# Designing a minibinder for a Legionellales RNase H domain

## The starting interface

The target is an RNase H type-1 domain-containing protein from Legionellales.

Target sequence: MTNSAVLPEDIIADGADYTLIHGIKVRKGSVAAFIANIDILENPHSSSEDKNNALQMMKELAPAIVTVGLHHHVTFKNKQADEIIREASNSLGSVDNSPAAYVPRLVRGINRWSN

The starting design is an 81-residue minibinder: ESKIIEIIKEFKKNEDPKKLLKFLIKNGVDIEKIIKEFSGKDSNIEFKYFEKSKDFSEEEAEILLFILDDLKALFEYKKKQ

Backbone model:
């Protein structure tokens, strides 16, 4: 079985701690992982399962993208990525609360994100 | 260009985000150009506008360097693939 989504810790190992942005803990590698998962969506060799896992991880990483404000500076050419960020931005703007930080899968055990 | 690559190597050596950002600004480095270089021409992102960094707060500098560090790590990750 091929691995699922690209995690932030796959790109920047868990020895690199969170960075505080607007008082919110954002894991190093979250921006990188979001972009890397778009590559999975666009790879014609990706299975439907791999694409679904990449989409789910992107949704988990989207609050980090919005928190750092990347979406103010770039446009995502991928329509699914753009929709995910738009939804995350609208949700954060609708409620006055802190977004949940991404929790490393290694801390919570492998495959805990499969629903 | 090789100038941008050398700036990224200097970024990796510096652990003080304010000092690094001041170095980049002082040397006339366009932050948008650095992000574009790491993303590549065929990347899945396209830059809209990146405001010139004249009056960075410490928090704004940390955010920009967080983004740059992630993009650098992504570039290196993709080279392994």

Every structure and outcome here is computed by a model, with nothing measured experimentally.

The binder's strand and flanking loops, from Ser43 to Phe50, run alongside the target's His73 to Lys77, joined by backbone hydrogen bonds. The binder's fourth helix lies across the neighbouring surface. Its Phe66 rests on a patch including the target's Thr19, Val26 and Val68, while its Asp70 hydrogen-bonds to the target backbone from Gly29 to Ala32. Further along, binder Tyr77 meets target Val6 and Ile11, and binder Lys78 forms a salt bridge with target Asp39.

Each trial edits the current lead, the best design so far, beginning with this one.

## The strand and nearby helices

Trial 1. Would the Ile45 to Leu variant be expected to outcompete the starting design for the target?

Prediction: Plausibly not; they look evenly matched. This strand residue keeps its contact with target Phe76 and adds target Val74, while binder Ile63 loses target Ile21. The hydrophobic swap is not kept.

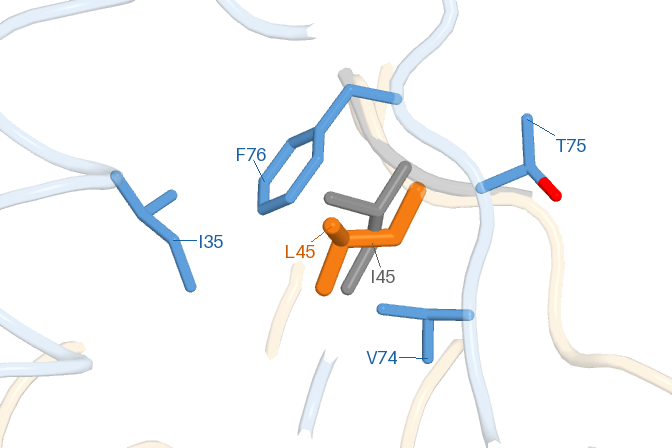
Ile45 to Leu near target Ile35, Val74, Thr75 and Phe76, with the old side chain gray, the new one orange and target residues blue. Throughout, dashed lines are the polar contacts of just the one model drawn; only those that persist from model to model count as bonds in the text.

Trial 2. Is Leu64 to Phe predicted to be affinity-enhancing, affinity-reducing or affinity-neutral?

Prediction: Affinity-neutral. Neither side chain at this fourth-helix position makes lasting contact with the target, so the ring probably has little to offer there. The lead stands.

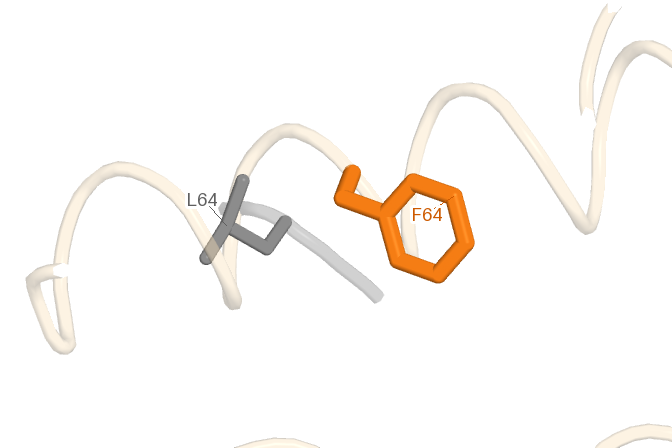
Leu64 to Phe, with no target residue close enough to draw.

Trial 3. Would a variant combining Ile35 to Leu, Ser43 to Lys and Leu64 to Phe be expected to bind better or worse than the current lead?

Prediction: Better. In the third helix, Leu35 reaches target His73, where isoleucine made no stable contact. In the loop, Lys43 trades serine's hydrogen bond with target Lys77 for a salt bridge to target Asp39. Phe64 stays off the interface, and binder Ile45 gains target Ile35. The new packing and charge pairing may both help, but neither is tested alone. All three edits carry forward.

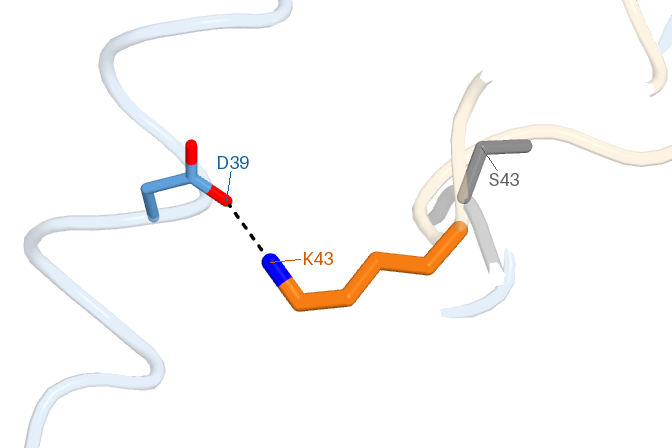
Ser43 to Lys beside target Asp39.

Trial 4. Relative to this new lead, is the Ile45 to Leu variant modelled as a tighter or a looser binder?

Prediction: Tighter. Both side chains touch target Ile35, Val74 and Phe76. Elsewhere, binder Lys48 gains packing against target Thr75, and binder Asn44 loses a hydrogen bond. Since the same edit was neutral in trial 1, leucine's shape may suit this hydrophobic patch only in the altered surroundings. Leu45 joins the lead.

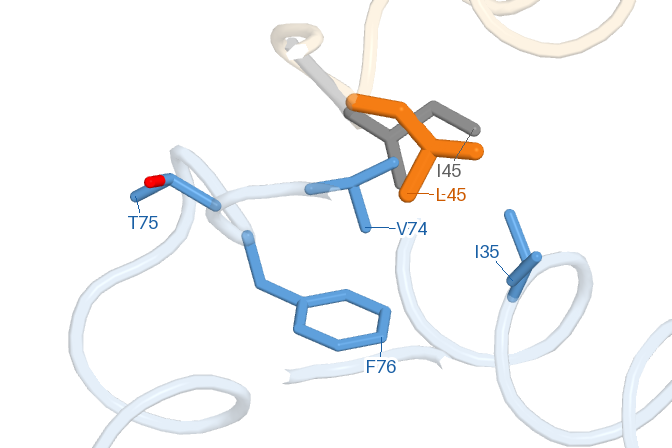
Ile45 to Leu among target Ile35, Val74, Thr75 and Phe76.

Trial 5. Is predicted binding lower or higher after Glu15 to Asp, Glu46 to Asp and Phe47 to Leu?

Prediction: Much lower. Loop position 15 stays away from the target. On the strand, Asp46 adds a salt bridge to target Lys77, and Leu47, like phenylalanine, only grazes target His73 and Val74. Binder Leu35 loses target His73. The cause cannot be assigned from this trial, and the set is dropped.

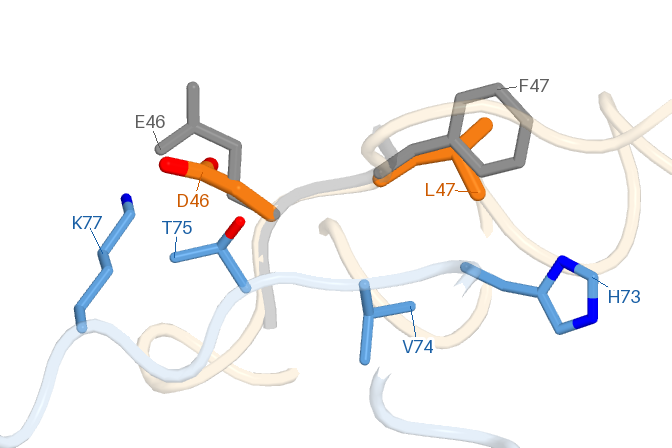
Glu46 to Asp and Phe47 to Leu beside target His73, Val74, Thr75 and Lys77.

Trial 6. Does Glu46 to Asp alone make the binder stick better in the model?

Prediction: No, it makes binding worse. Both residues pair with the backbone of target Thr75 and lie against target Lys77, so the contacts do not explain the loss. Aspartate generally suits strands less well than glutamate, which may matter. Glu46 stays.

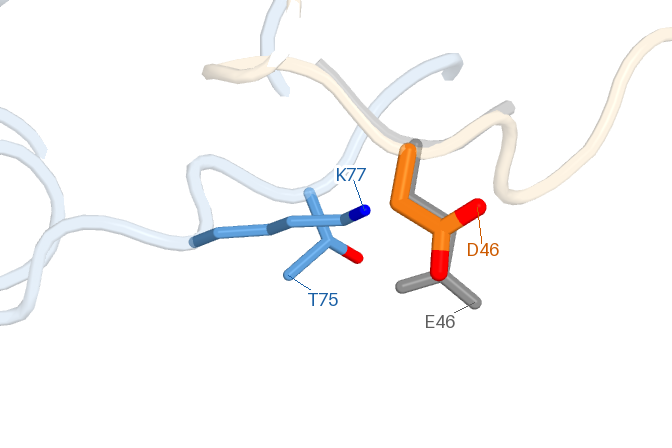
Glu46 to Asp beside target Thr75 and Lys77.

## The long helix and its surroundings

Trial 7. Would a variant with Glu46 to Asp, Phe56 to Tyr and Tyr77 to Trp be expected to outcompete the current lead?

Prediction: No, plausibly it would lose. Asp46 forms a salt bridge with target Lys77, and loop position 56 remains out of contact. Trp77 keeps target Val6 and Ile11, adds target Ala36, and replaces packing on target Asp10 with a hydrogen bond to its backbone. Binder Tyr49, however, loses the lead's backbone hydrogen bonds to target His73. Asp46 is a suspect, given trial 6. Nothing is kept.

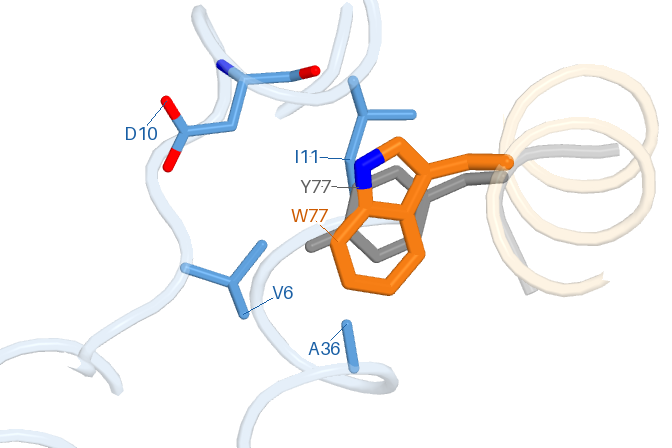
Tyr77 to Trp near target Val6, Asp10, Ile11 and Ala36.

Trial 8. How would you categorise the predicted effect of Phe66 to Val on affinity?

Prediction: Strongly affinity-reducing. From the fourth helix, phenylalanine covers target Thr19, Ile21, Val26, Arg27, Lys28 and Val68, whereas valine reaches only Thr19. Binder Leu35, Lys43 and Tyr49 also lose contacts. The ring probably fills a broad, largely nonpolar patch and steadies the whole binder. Phe66 stays.

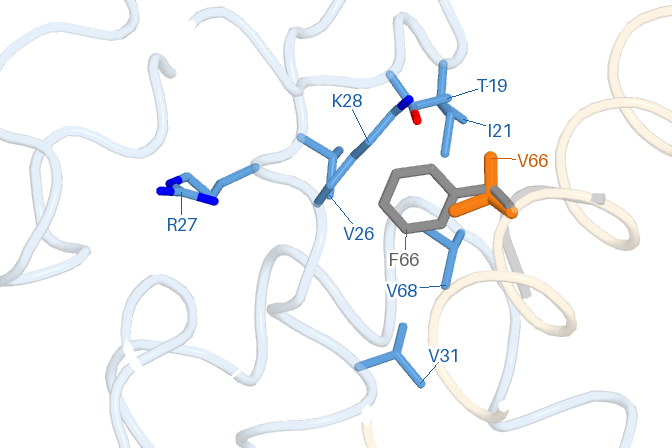
Phe66 to Val amid target Thr19, Ile21, Val26, Arg27, Lys28, Val31 and Val68.

Trial 9. Would the Ala61 to Leu variant be expected to bind better or worse than the current lead?

Prediction: Neither; about the same. This fourth-helix position has no persistent target contact with either residue, so the extra bulk apparently goes unused. Ala61 stays.

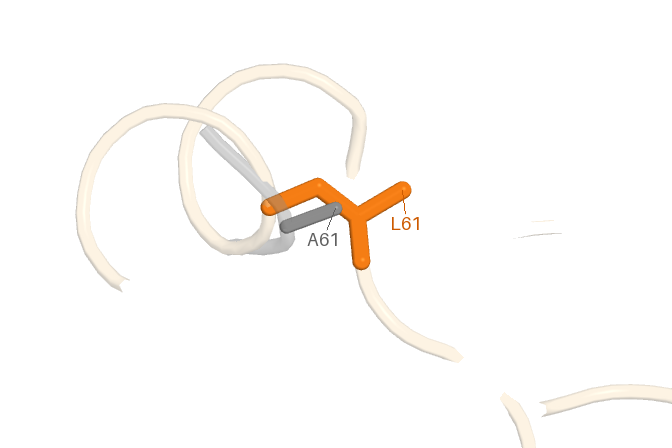
Ala61 to Leu, with no target residue near enough to show.

Trial 10. Is the Leu71 to Met variant modelled as tighter or looser than the current lead?

Prediction: Looser. Leucine, in the fourth helix, just brushes target Ile35. Methionine holds no steady contact, and binder Lys48 loses target Thr75. Such small changes explain little, though branched leucine may support the binder's own packing better than flexible methionine. Leu71 stays.

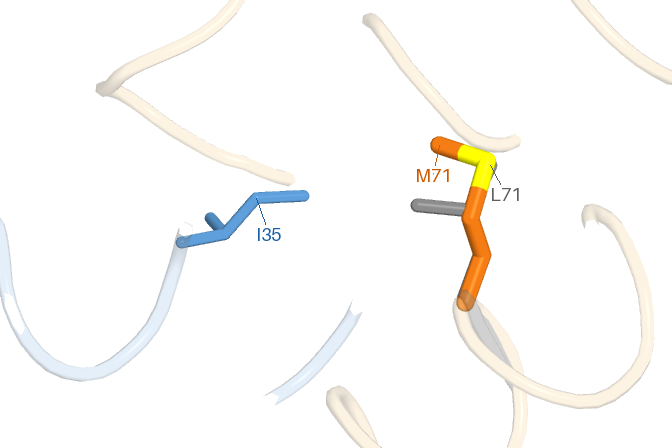
Leu71 to Met near target Ile35.

Trial 11. Is predicted binding lower or higher after Ile7 to Val, Glu46 to Lys and Leu71 to Met?

Prediction: Much lower. Position 7, in the first helix, stays off the target. Lys46 keeps the backbone pairing with target Thr75 but no longer rests against target Lys77, possibly because like charges repel. Met71 does pack against target Ile35 here, yet binder Leu35 and Lys48 lose contacts along the target's His73 to Thr75. The edits' shares are unclear, and none is kept.

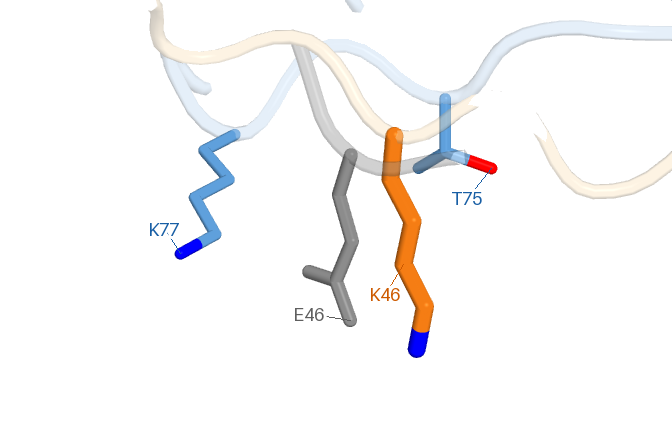
Glu46 to Lys beside target Thr75 and Lys77.

## Around the edges of the interface

Trial 12. Does Ser39 to Val make the binder stick better in the model?

Prediction: Yes, it improves binding. Serine, in the third helix, scarcely reaches target Val74, while valine packs against it. Binder Glu62 also gains target Thr19. A small hydrophobic side chain probably suits this nonpolar neighbour better than a hydroxyl does. Val39 joins the lead.

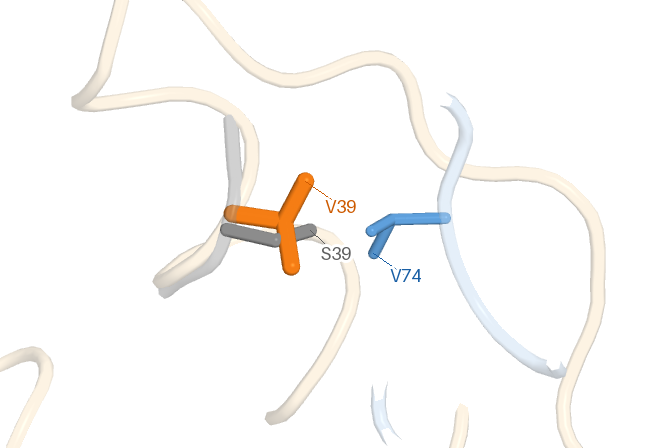
Ser39 to Val beside target Val74.

Trial 13. Would the Asp69 to Gln variant be expected to outcompete the current lead?

Prediction: Plausibly not; the two look level. Aspartate, in the fourth helix, makes no lasting contact, and the longer glutamine only skims target Ile12 and Lys28. Binder Lys43 adds a salt bridge to target Glu42, without evident benefit. Asp69 stays.

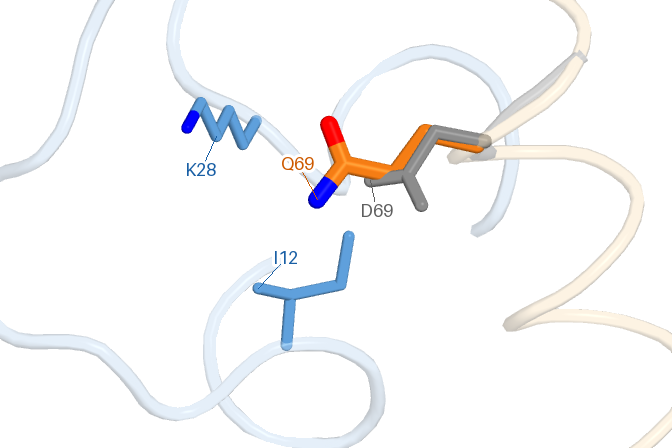
Asp69 to Gln near target Ile12 and Lys28.

Trial 14. Taken together, are Tyr49 to Glu, Ser53 to Gly and Phe56 to Tyr predicted to enhance affinity, reduce it or leave it alone?

Prediction: Affinity-reducing. In the loop after the strand, Tyr49 makes backbone hydrogen bonds with target His73, and Glu49 loses them. Positions 53 and 56 stay out of contact. A shifted loop could be responsible, whether through glutamate or the more flexible glycine. The set is dropped.

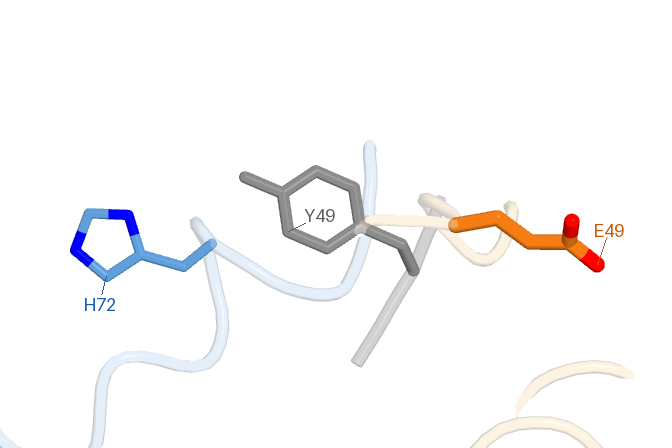
Tyr49 to Glu near target His72.

## Across the strand and the long helix

Trial 15. Would a variant with Glu46 to Asp, Ile63 to Lys and Tyr77 to Trp be expected to bind better or worse than the current lead?

Prediction: Neither; about the same. Asp46 forms its salt bridge to target Lys77, and Trp77 again reaches target Ala36 and the backbone of Asp10. Lys63, in the fourth helix, keeps isoleucine's contacts with target Ile21 and Val68, presumably through its hydrocarbon stem. Gains and losses may cancel, but the contacts do not show why Asp46 is tolerated here. The lead stands.

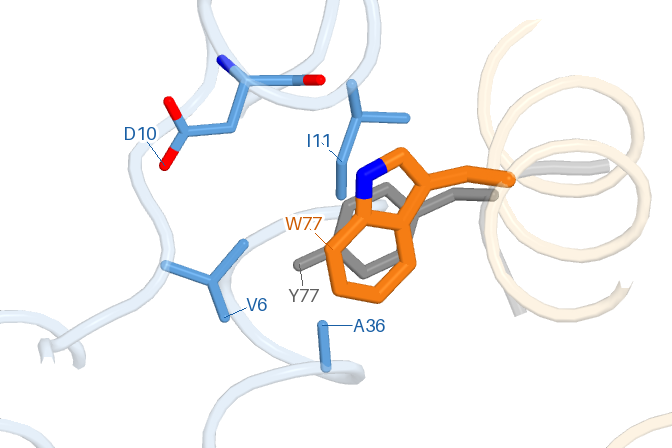
Tyr77 to Trp with target Val6, Asp10, Ile11 and Ala36.

Trial 16. Is the Phe47 to Leu variant modelled as tighter or looser than the current lead?

Prediction: Far looser. Either residue only grazes target His73 and Val74, but binder Tyr49 loses its backbone hydrogen bonds to His73. Those bonds were not lost in trial 5, which also carried Leu47 and fared much worse, so they are unlikely to be the whole explanation. The ring may brace the binder's strand from within. Phe47 stays.

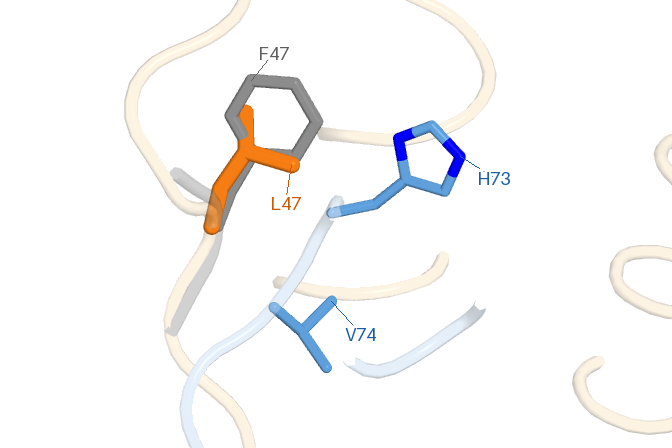
Phe47 to Leu beside target His73 and Val74.

Trial 17. Is predicted binding lower or higher after Val39 to Tyr, Tyr77 to Ala and Lys78 to Arg?

Prediction: Much lower. Tyr39 gives up valine's contact with target Val74, and Ala77 loses tyrosine's hold on target Val6, Asp10 and Ile11. Arg78 preserves the salt bridge to target Asp39, although binder Lys43 loses its own. Lost packing at both sites is a likely cause, but neither is isolated. Nothing is kept.

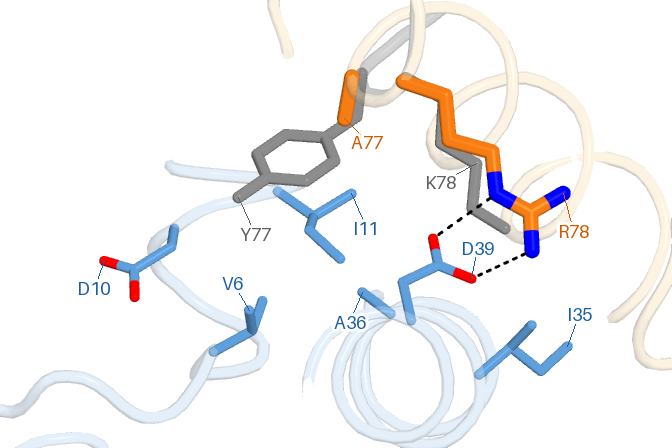
Tyr77 to Ala and Lys78 to Arg near target Val6, Asp10, Ile11, Ile35, Ala36 and Asp39.

Trial 18. Do Glu46 to Asp, Glu51 to Pro and Ile63 to Lys together make the binder stick better in the model?

Prediction: No, they make binding worse. Asp46 again forms a salt bridge with target Lys77, loop position 51 only brushes target His73 either way, and Lys63 retains target Ile21 and Val68. Binder Phe66 swaps target Ile21 for Val31. This set has Pro51 and lacks the Trp77 of trial 15, so either difference could matter. It is dropped.

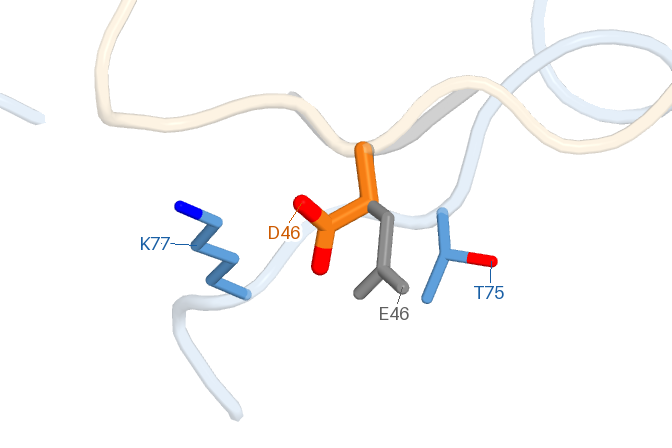
Glu46 to Asp next to target Thr75 and Lys77.

Trial 19. Would the Tyr77 to Trp variant be expected to outcompete the current lead?

Prediction: Plausibly not; they look evenly matched. Both rings cover target Val6 and Ile11. Tryptophan adds target Ala36 and exchanges packing on target Asp10 for a hydrogen bond to its backbone. Either aromatic seems to serve, and Tyr77 stays.

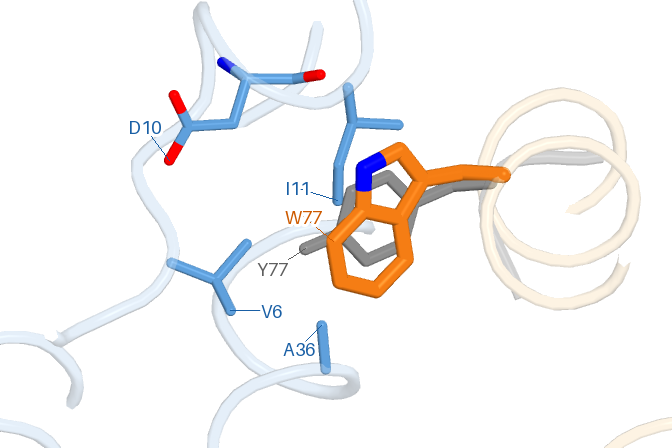
Tyr77 to Trp alongside target Val6, Asp10, Ile11 and Ala36.

## What this target wants

The best design is the lead from trial 12, carrying Ile35 to Leu, Ser39 to Val, Ser43 to Lys, Ile45 to Leu and Leu64 to Phe. It is predicted to bind far better than the start, with a confidently modelled interface.

Final sequence: ESKIIEIIKEFKKNEDPKKLLKFLIKNGVDIEKILKEFVGKDKNLEFKYFEKSKDFSEEEAEIFLFILDDLKALFEYKKKQ

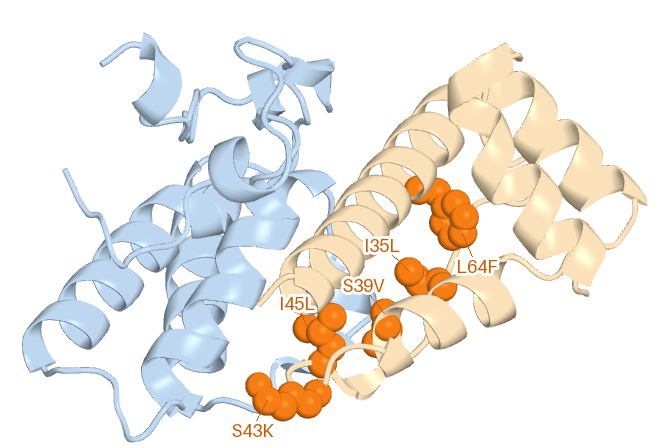
The final complex, with the target pale blue, the binder pale orange and side chains that differ from the start as orange spheres.

The predictions favor a binder that pairs its backbone with the target's His73 to Lys77 and surrounds that stretch with modest hydrophobic side chains: Val39 against target Val74, and Leu45 against target Ile35 and Phe76. They favor Glu46 on the strand and a ring at position 47, despite its slight contact. Binder Leu35 on target His73 and binder Lys43 on target Asp39 are supported only as part of a group.

On the long helix, the predictions favor phenylalanine at 66, leucine at 71 and either tyrosine or tryptophan at 77. Binder Asp70, hydrogen-bonded to the target backbone, and binder Leu74, on target Ala32, Ile35 and Ala36, persist from the start but are untested. A positive side chain at 78 maintains the pairing with target Asp39.

The predictions argue against shrinking Phe47 or Phe66, against Met71, and generally against Asp46. Binder Lys46, Glu49, Tyr39 and Ala77 appear only in losing combinations and deserve caution. Larger side chains at 61, 64 or 69, which make little or no target contact, bring no predicted gain on their own.